# Mutating a minibinder against an Acidobacteriota glucosamidase-like protein

The target is a mannosyl-glycoprotein endo-beta-N-acetylglucosamidase-like domain-containing protein from Acidobacteriota, or possibly one domain of it: MRNVLPFHATVLIGLSLYPKTTADLKRPAIVDVKPPAPDVRVAKLEAFFNSYHCPSPLYISEYLGAADRYNIDYRLLPALSVLESTCCLHHIRNNHWGWDSARTGFESVPSGIDFVARQLAQGRYYRGKTLDEKLRAYNPNPQYVREVKQLMLKIDS

The starting design is a 67-residue minibinder: QLVDVLLSLSEKERRAYFEFRYVQRRVWREKGNASKEDKAEYKRLKKKVRKIFKKHGATKLFEELLQ

Predicted complex (target, then binder):
């Protein structure tokens, strides 16, 4: 019983074309389970994007998930996306945030959200910095800091 | 204010605006050490985008981007 599989493959096959069927079947039949309380940030981001007539998808759950994962202000990337892509009307290769002066692309918008959020929280040139310092590192134009912060304030009703 | 102007631009005008801001970032990061090509492109795009913003009644906003 010592067949060494060529690694290469394949141990990843166990990763799941199958949902967690057993857990689903064993979930308690709680008839009146309350849904989680609405995340008020959803409505704030929705109103913000709608005020600019941004087309769907808005990626709100991805923005909130990344902000919570990396402990950054949830308003930051949505404000950047509106400012740097005009609600995706101008972007190259799913880069809505002007990352690397748009020289970098992403395989998907959600992967770009996760990557940029992680860099702003943990990246060598950003970690430990204040918002103002992060924004100046992101774009040294002084007007940029004001523009991003004004957009962030607009999200915060 | 800026985003509202950007939404009003044509696709071609918006492309020129972003090209200008990308070159502006490079020139400003390199302060004094930017290549001759980047400096020339910055000057060319600045003139082009200034005319676009003037056409859309946004001259003052454009001048704020140059600070």
């Amino acid at each position: 019983m010592r067949n060494v599989l060529p690694f290469h493959a394949t141990v990843l096959i166990g990763l799941s074309l199958y949902p967690k069927t057993t857990a689903d079947l064993k979930r308690p039949a709680i008839v009146d389970v309350k849904p989680p309380a609405p995340d008020v940030r959803v409505a704030k981001l929705e109103a913000f994007f709608n005020s600019y007539h941004c087309p769907s998808p808005l990626y709100i759950s991805e923005y909130l998930g990344a902000a919570d994962r990396y402990n950054i202000d949830y308003r930051l990337l949505p404000a950047l996306s509106v400012l740097e892509s005009t609600c995706c009307l101008h972007h190259i290769r799913n880069n809505h945030w002007g990352w690397d002066s748009a020289r970098t692309g992403f395989e998907s918008v959600p992967s770009g959200i996760d990557f940029v959020a992680r860099q702003l929280a943990q990246g060598r040139y950003y970690r430990g910095k204040t918002l103002d310092e992060k924004l100046r590192a992101y774009n040294p134009n002084p007007q940029y800091v004001r523009e991003v912060k004004q957009l962030m304030l607009k999200i915060d009703s | 204010q800026l985003v509202d102007v950007l939404l009003s631009l044509s696709e071609k005008e918006r492309r020129a605006y972003f090209e200008f801001r990308y070159v502006q970032r490079r020139v400003w990061r390199e302060k004094g050490n930017a290549s001759k090509e980047d400096k020339a492109e910055y000057k060319r795009l600045k003139k082009k985008v200034r005319k676009i913003f003037k056409k859309h009644g946004a001259t003052k906003l454009f001048e704020e981007l140059l600070q």

Three neighbouring patches make up most of the site. The binder's first helix rests on a largely hydrophobic patch around target Tyr52, Val82, Leu83 and Leu151. Its second helix crosses a more polar region around target Glu84, Thr86 and His90, then reaches the stretch from Ala137 to Pro142, which the fourth helix also touches.

All structures and outcomes here come from computation, not from experiment. Each trial mutates the best design so far, called the template, and is compared with it.

Trial 1. According to the prediction, the L6M variant binds about as well as the template. Binder Leu6 sits in the first helix against target Thr86, and methionine keeps that contact while also reaching Leu83. The extra reach brings no evident benefit, so leucine stays.

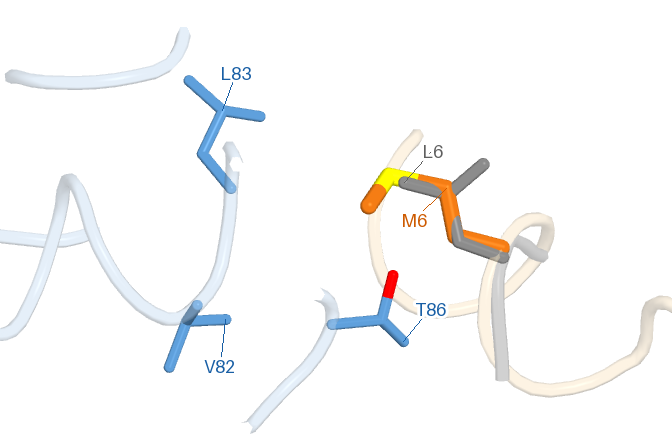
L6M beside target Val82, Leu83 and Thr86, with the old side chain in gray, the new one in orange and target residues in blue. Each close-up shows one of several predicted models, with close polar atoms joined by dashes; some don't hold up in repeat predictions, and the text doesn't count them.

Trial 2. Predicted binding by the L6V, Y22H, R29F variant trails that of the template. Binder Val6 and His22 keep their predecessors' contacts. In the second helix, Phe29 lies along target residues 137 to 140 but cannot make arginine's hydrogen bonds to the backbone of Ala137 and Tyr138. That loss may matter, though the three mutations cannot be separated.

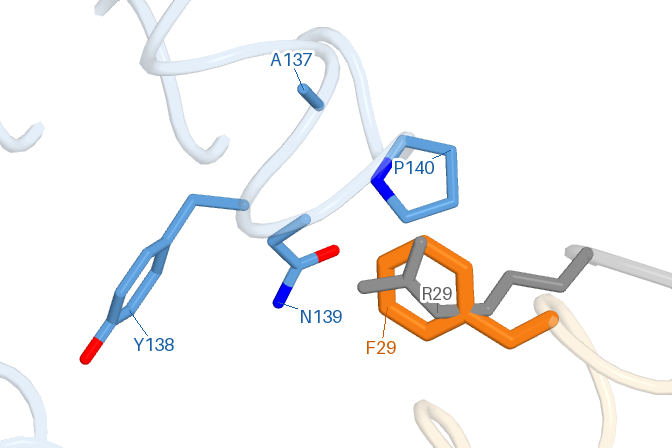
R29F beside target Ala137, Tyr138, Asn139 and Pro140.

Trial 3. Here's my read on F18I, R21K and Y22R together: a large loss in predicted affinity. In the template's second helix, Phe18 rests against target Glu84, Ser85 and His90, Tyr22 meets Ser101 and Ala102, and Arg21 only grazes the surface. The variant cannot be placed reliably on the target, so there are no new contacts to compare.

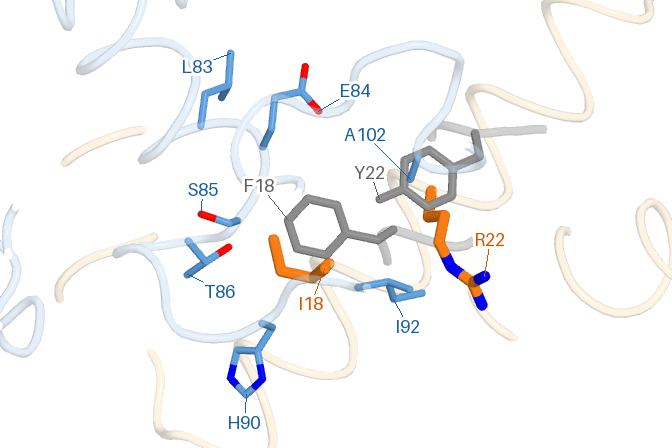
F18I and Y22R with target residues including Glu84, Ser85, His90 and Ala102.

Trial 4. The L7N, F18Y, R25H variant is predicted to bind much like the template, which is kept. The binder shifts: its Asn7 trades packing against target Tyr52 and Thr86 for contact with His53 and a hydrogen bond to the Ser51 backbone, while its Tyr18 moves onto Thr86. Binder His25 replaces arginine's salt bridge to target Glu84 with a hydrogen bond. Gains and losses appear to balance in the new pose.

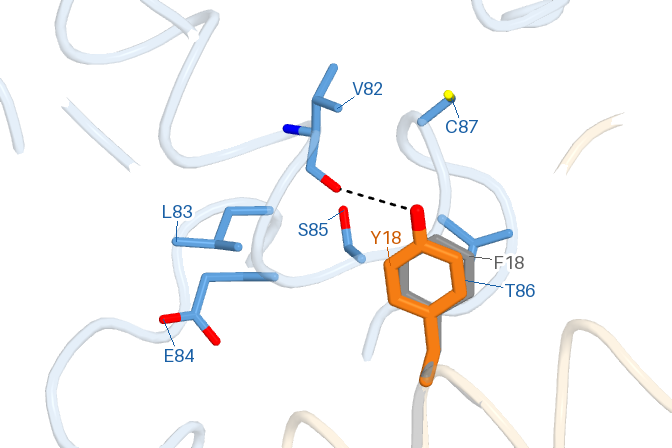
F18Y near target Glu84, Ser85 and Thr86, with the old binder laid onto the new pose.

Trial 5. Computed binding by the R25Y variant falls short of the template's. Tyrosine lies against target Asn139 and Pro140, but the salt bridge to Glu84 disappears, as does binder Arg29's hydrogen bond to target Tyr138. Unlike the histidine in trial 4, tyrosine makes no bond to Glu84, which plausibly explains the loss.

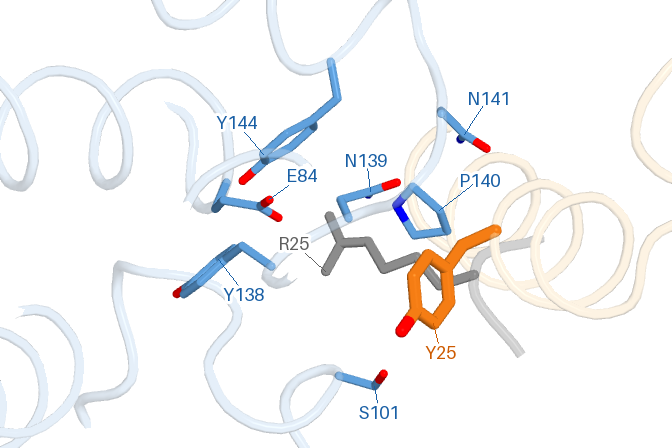
R25Y with target residues including Glu84, Asn139 and Pro140.

Trial 6. My read on F18I alone is a large drop in predicted affinity. Phenylalanine's fit against target Glu84, Ser85 and His90 gives way to a complex with no dependable pose. Isoleucine is also hydrophobic, but its branched shape probably cannot stand in for a flat ring. This mutation alone could account for trial 3.

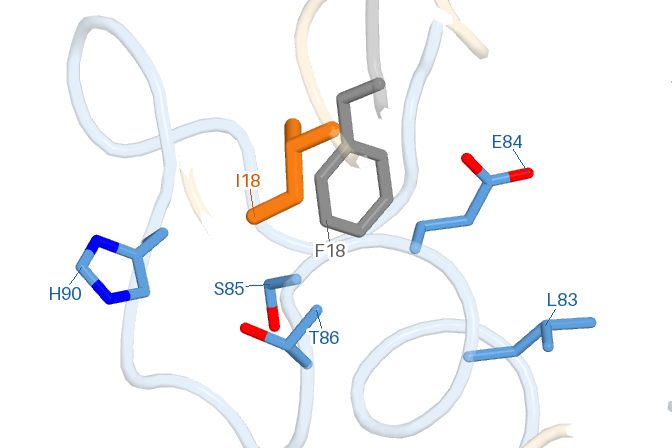
F18I beside target Glu84, Ser85, Thr86 and His90.

Trial 7. According to the prediction, the W28M variant binds better than the template. In the second helix, Trp28 covers target Pro140, Asn141 and Pro142, whereas methionine touches just the first two. A slimmer, flexible side chain may settle more easily here, though the contacts alone do not explain the gain. W28M is carried forward.

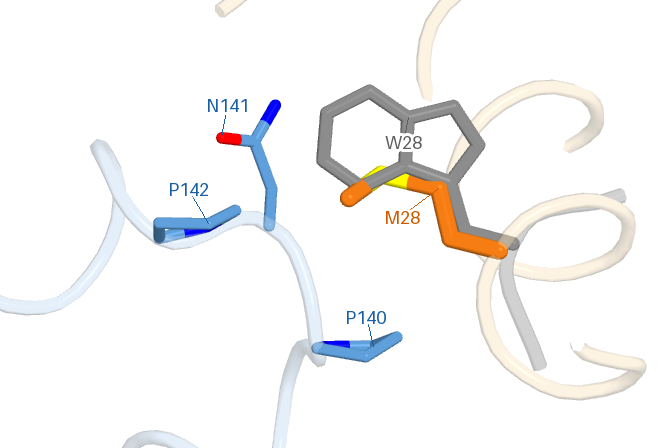
W28M beside target Pro140, Asn141 and Pro142.

Trial 8. Modelled binding by the D4Y, F18N, R21K variant lags behind the template's. Binder Tyr4 gains a hydrogen bond to target Lys154, and Lys21 forms a salt bridge with Glu84 in place of arginine's with Glu147. Binder Asn18, however, only brushes target Glu84 and His90. Losing the ring may outweigh the new polar bonds.

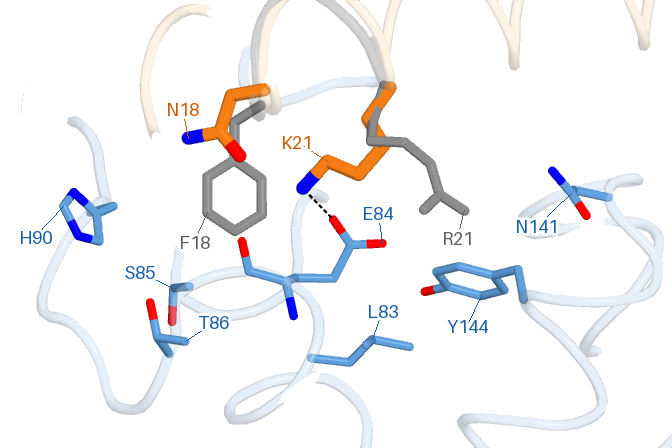
F18N and R21K with target residues including Glu84, His90 and Tyr144.

Trial 9. I read L7R, Y22F and E64Y together as a loss in predicted affinity. Binder Arg7 adds a hydrogen bond to the target's Tyr52 backbone, Phe22 adds contact with target Gly98, and Tyr64 in the fourth helix settles against target Gln143. These added contacts leave the decline unexplained.

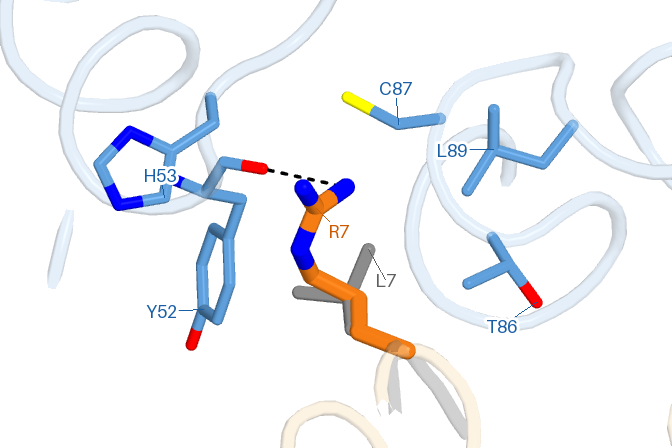
L7R beside target Tyr52, His53 and Thr86.

Trial 10. The L2I variant is predicted to bind about as well as the template. At the start of the first helix, Leu2 skims target Leu83 and Glu147, while isoleucine skims only Leu83. Swapping side chains of equal size seems to matter little, and leucine stays.

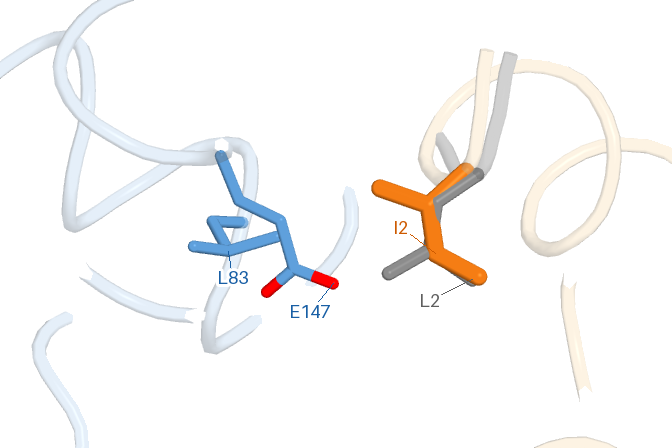
L2I beside target Leu83 and Glu147.

Trial 11. Predicted binding by the R25Y variant, now built on the Met28 template, trails far behind. The salt bridge to target Glu84 and binder Arg29's bond to target Tyr138 vanish again, and binder Met28 and Arg29 both lose contact with target Pro140. The cost of a mutation apparently depends on its neighbours.

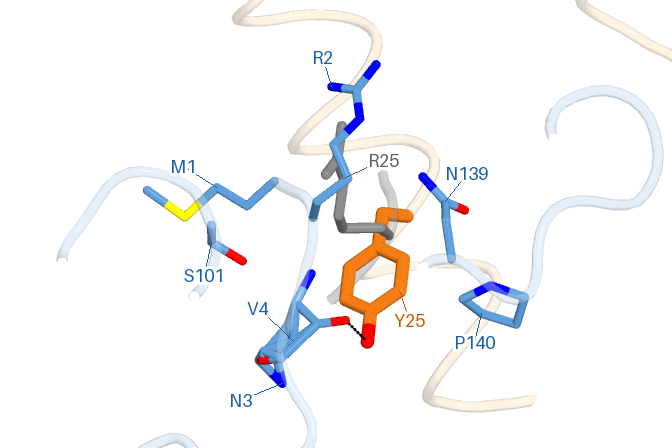
R25Y with target residues including Ser101, Asn139 and Pro140.

Trial 12. Here's my read on L6S: no real difference in predicted affinity. Serine still touches target Thr86 and adds a hydrogen bond to it. Elsewhere, binder Arg25 gains a bond to the target's Gly98 backbone, but binder Arg26 comes near the like charge of target Arg103. These effects may cancel, and the template stands.

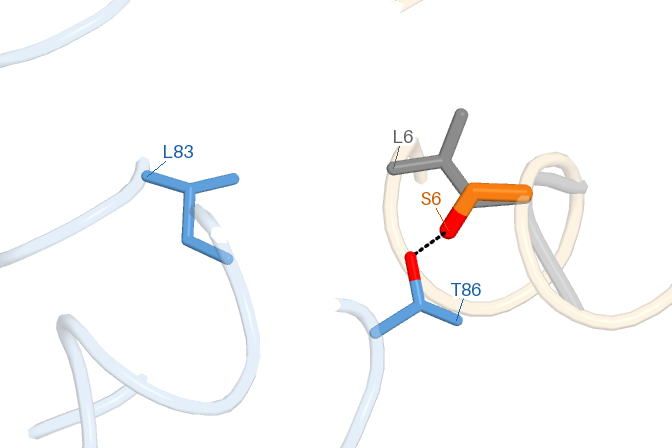
L6S beside target Leu83 and Thr86.

Trial 13. According to the prediction, the R14Y variant binds far worse than the template. Arg14, in the second helix, lies against target Thr86 and Leu89, and with tyrosine there the binder finds no convincing placement. Arginine's long, flexible chain probably provides a fit that a rigid ring cannot copy.

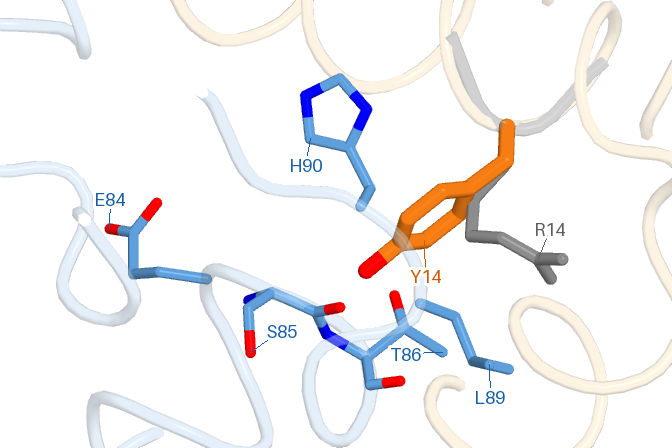
R14Y near target Thr86, Leu89 and His90, with the variant laid onto the earlier design's pose.

Trial 14. Computed binding by the L2A variant falls far below the template's. Alanine loses only a glancing contact with target Leu83, hardly enough to explain the drop. Since isoleucine is tolerated, hydrophobic bulk here may help hold the first helix in place.

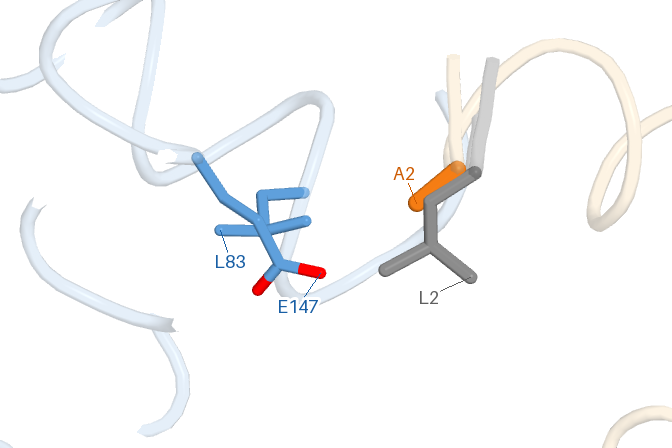
L2A beside target Leu83 and Glu147.

Trial 15. My read on V3A, R14S and F18D together is a steep loss in predicted affinity. No reliable pose remains. The mutations shrink binder Val3, which sits in the hydrophobic patch, shorten Arg14, and put a negative charge where Phe18 meets target Glu84. Any of these could contribute.

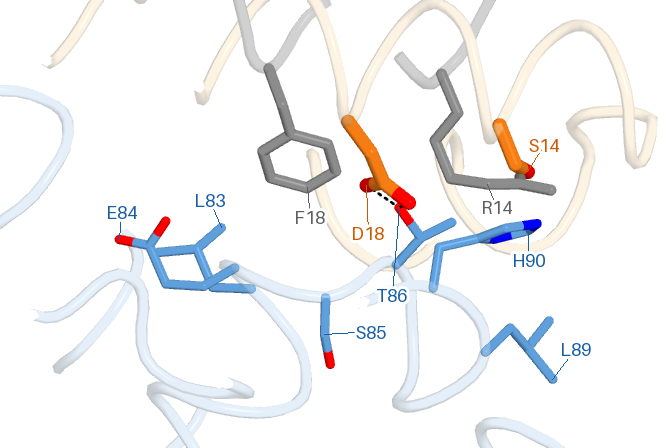
F18D and R14S with target residues including Glu84, Thr86, Leu89 and His90.

Trial 16. The Q1D variant is predicted to bind better than the template. Glutamine at the binder's N-terminus has no lasting contact with the target, whereas aspartate forms a hydrogen bond to Tyr52. A carboxylate is a good acceptor for a tyrosine hydroxyl and may secure this loose end. Q1D joins W28M in the template.

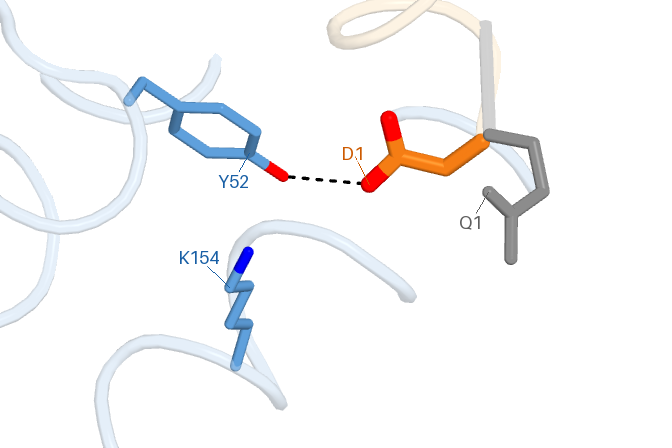
Q1D beside target Tyr52 and Lys154.

Trial 17. Modelled binding by the F18G, M28L, L65E variant is far weaker than the template's, and its pose is uncertain. Removing the Phe18 ring is a likely cause. However, binder Met28 and Leu65 both meet target Asn141 in the template, the latter through a backbone hydrogen bond, so their replacements may contribute.

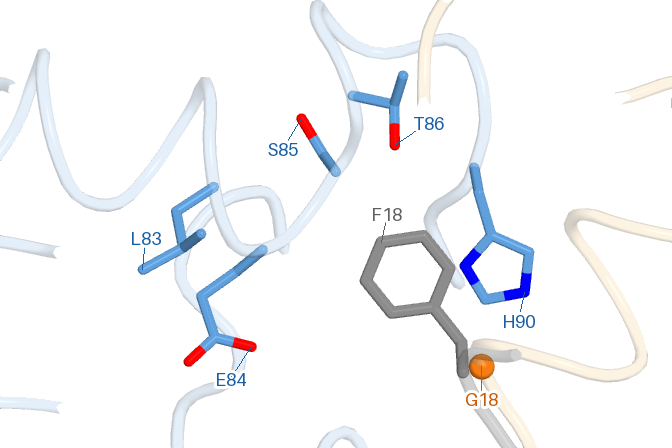
F18G near target Glu84, Ser85 and His90, with the variant laid onto the earlier design's pose.

Trial 18. I read L2I, R29Q and E64A together as a gain in predicted affinity. Binder Ile2 now rests against target Glu147, while Gln29 keeps contact with Pro140 but gives up arginine's bonds to the target backbone, so those are evidently dispensable. Binder Ala64 and Leu65 both settle onto target Gln143, perhaps because alanine lets the fourth helix approach. No single mutation can take the credit, and all three are carried forward.

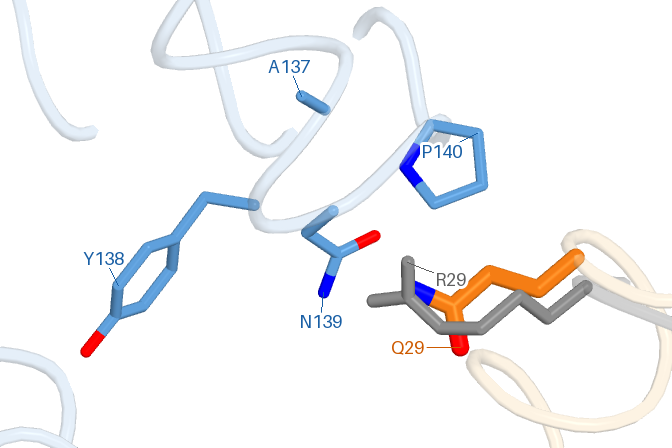
R29Q beside target Ala137, Tyr138, Asn139 and Pro140.

Trial 19. According to the prediction, the L9M variant binds much as the template does. Position 9 lies in a binder loop where neither side chain keeps contact with the target, which fits the lack of effect. Leucine stays.

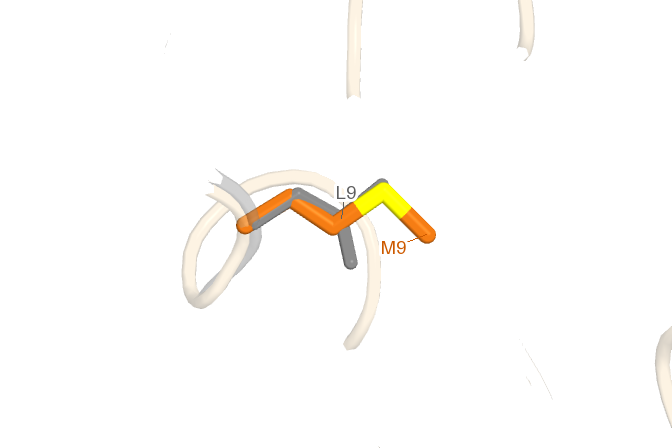
L9M, with no target residue close enough to be drawn.

The best design comes from trial 18 and carries Q1D, L2I, W28M, R29Q and E64A. Its interface is modelled with confidence, and it is predicted to bind far better than the starting design.

Its sequence is: DIVDVLLSLSEKERRAYFEFRYVQRRVMQEKGNASKEDKAEYKRLKKKVRKIFKKHGATKLFEALLQ

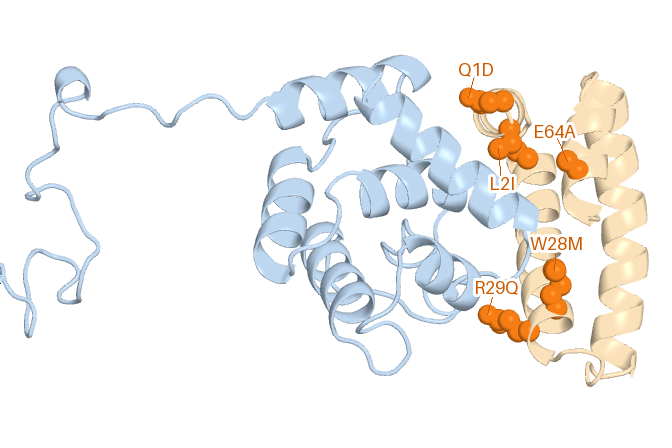
The final complex, with the target in pale blue, the binder in pale orange and side chains that differ from the start as orange spheres.

So what does this target want from a binder? The predictions favor a second helix with an aromatic ring at 18 against target Glu84 and His90, arginine at 14 along Thr86 and Leu89, and a partner for Glu84 at 25, such as arginine. They prefer methionine to tryptophan at 28. Binder Arg21, Tyr22 and Gln24 also make contacts, though their individual worth is untested.

Near the binder's N-terminus, the predictions favor aspartate at 1 to bond with target Tyr52 and a bulky aliphatic residue at 2. Binder Val3 and Leu7 cover the hydrophobic patch, while positions 6 and 9 tolerate the single mutations tried. Gln29 and Ala64 are supported only as a set with Ile2.

The clearest things to avoid are isoleucine at 18, tyrosine at 14 or 25, and alanine at 2. Every variant lacking a ring at 18 is predicted to bind worse, and extra contacts elsewhere are no guarantee of a predicted gain.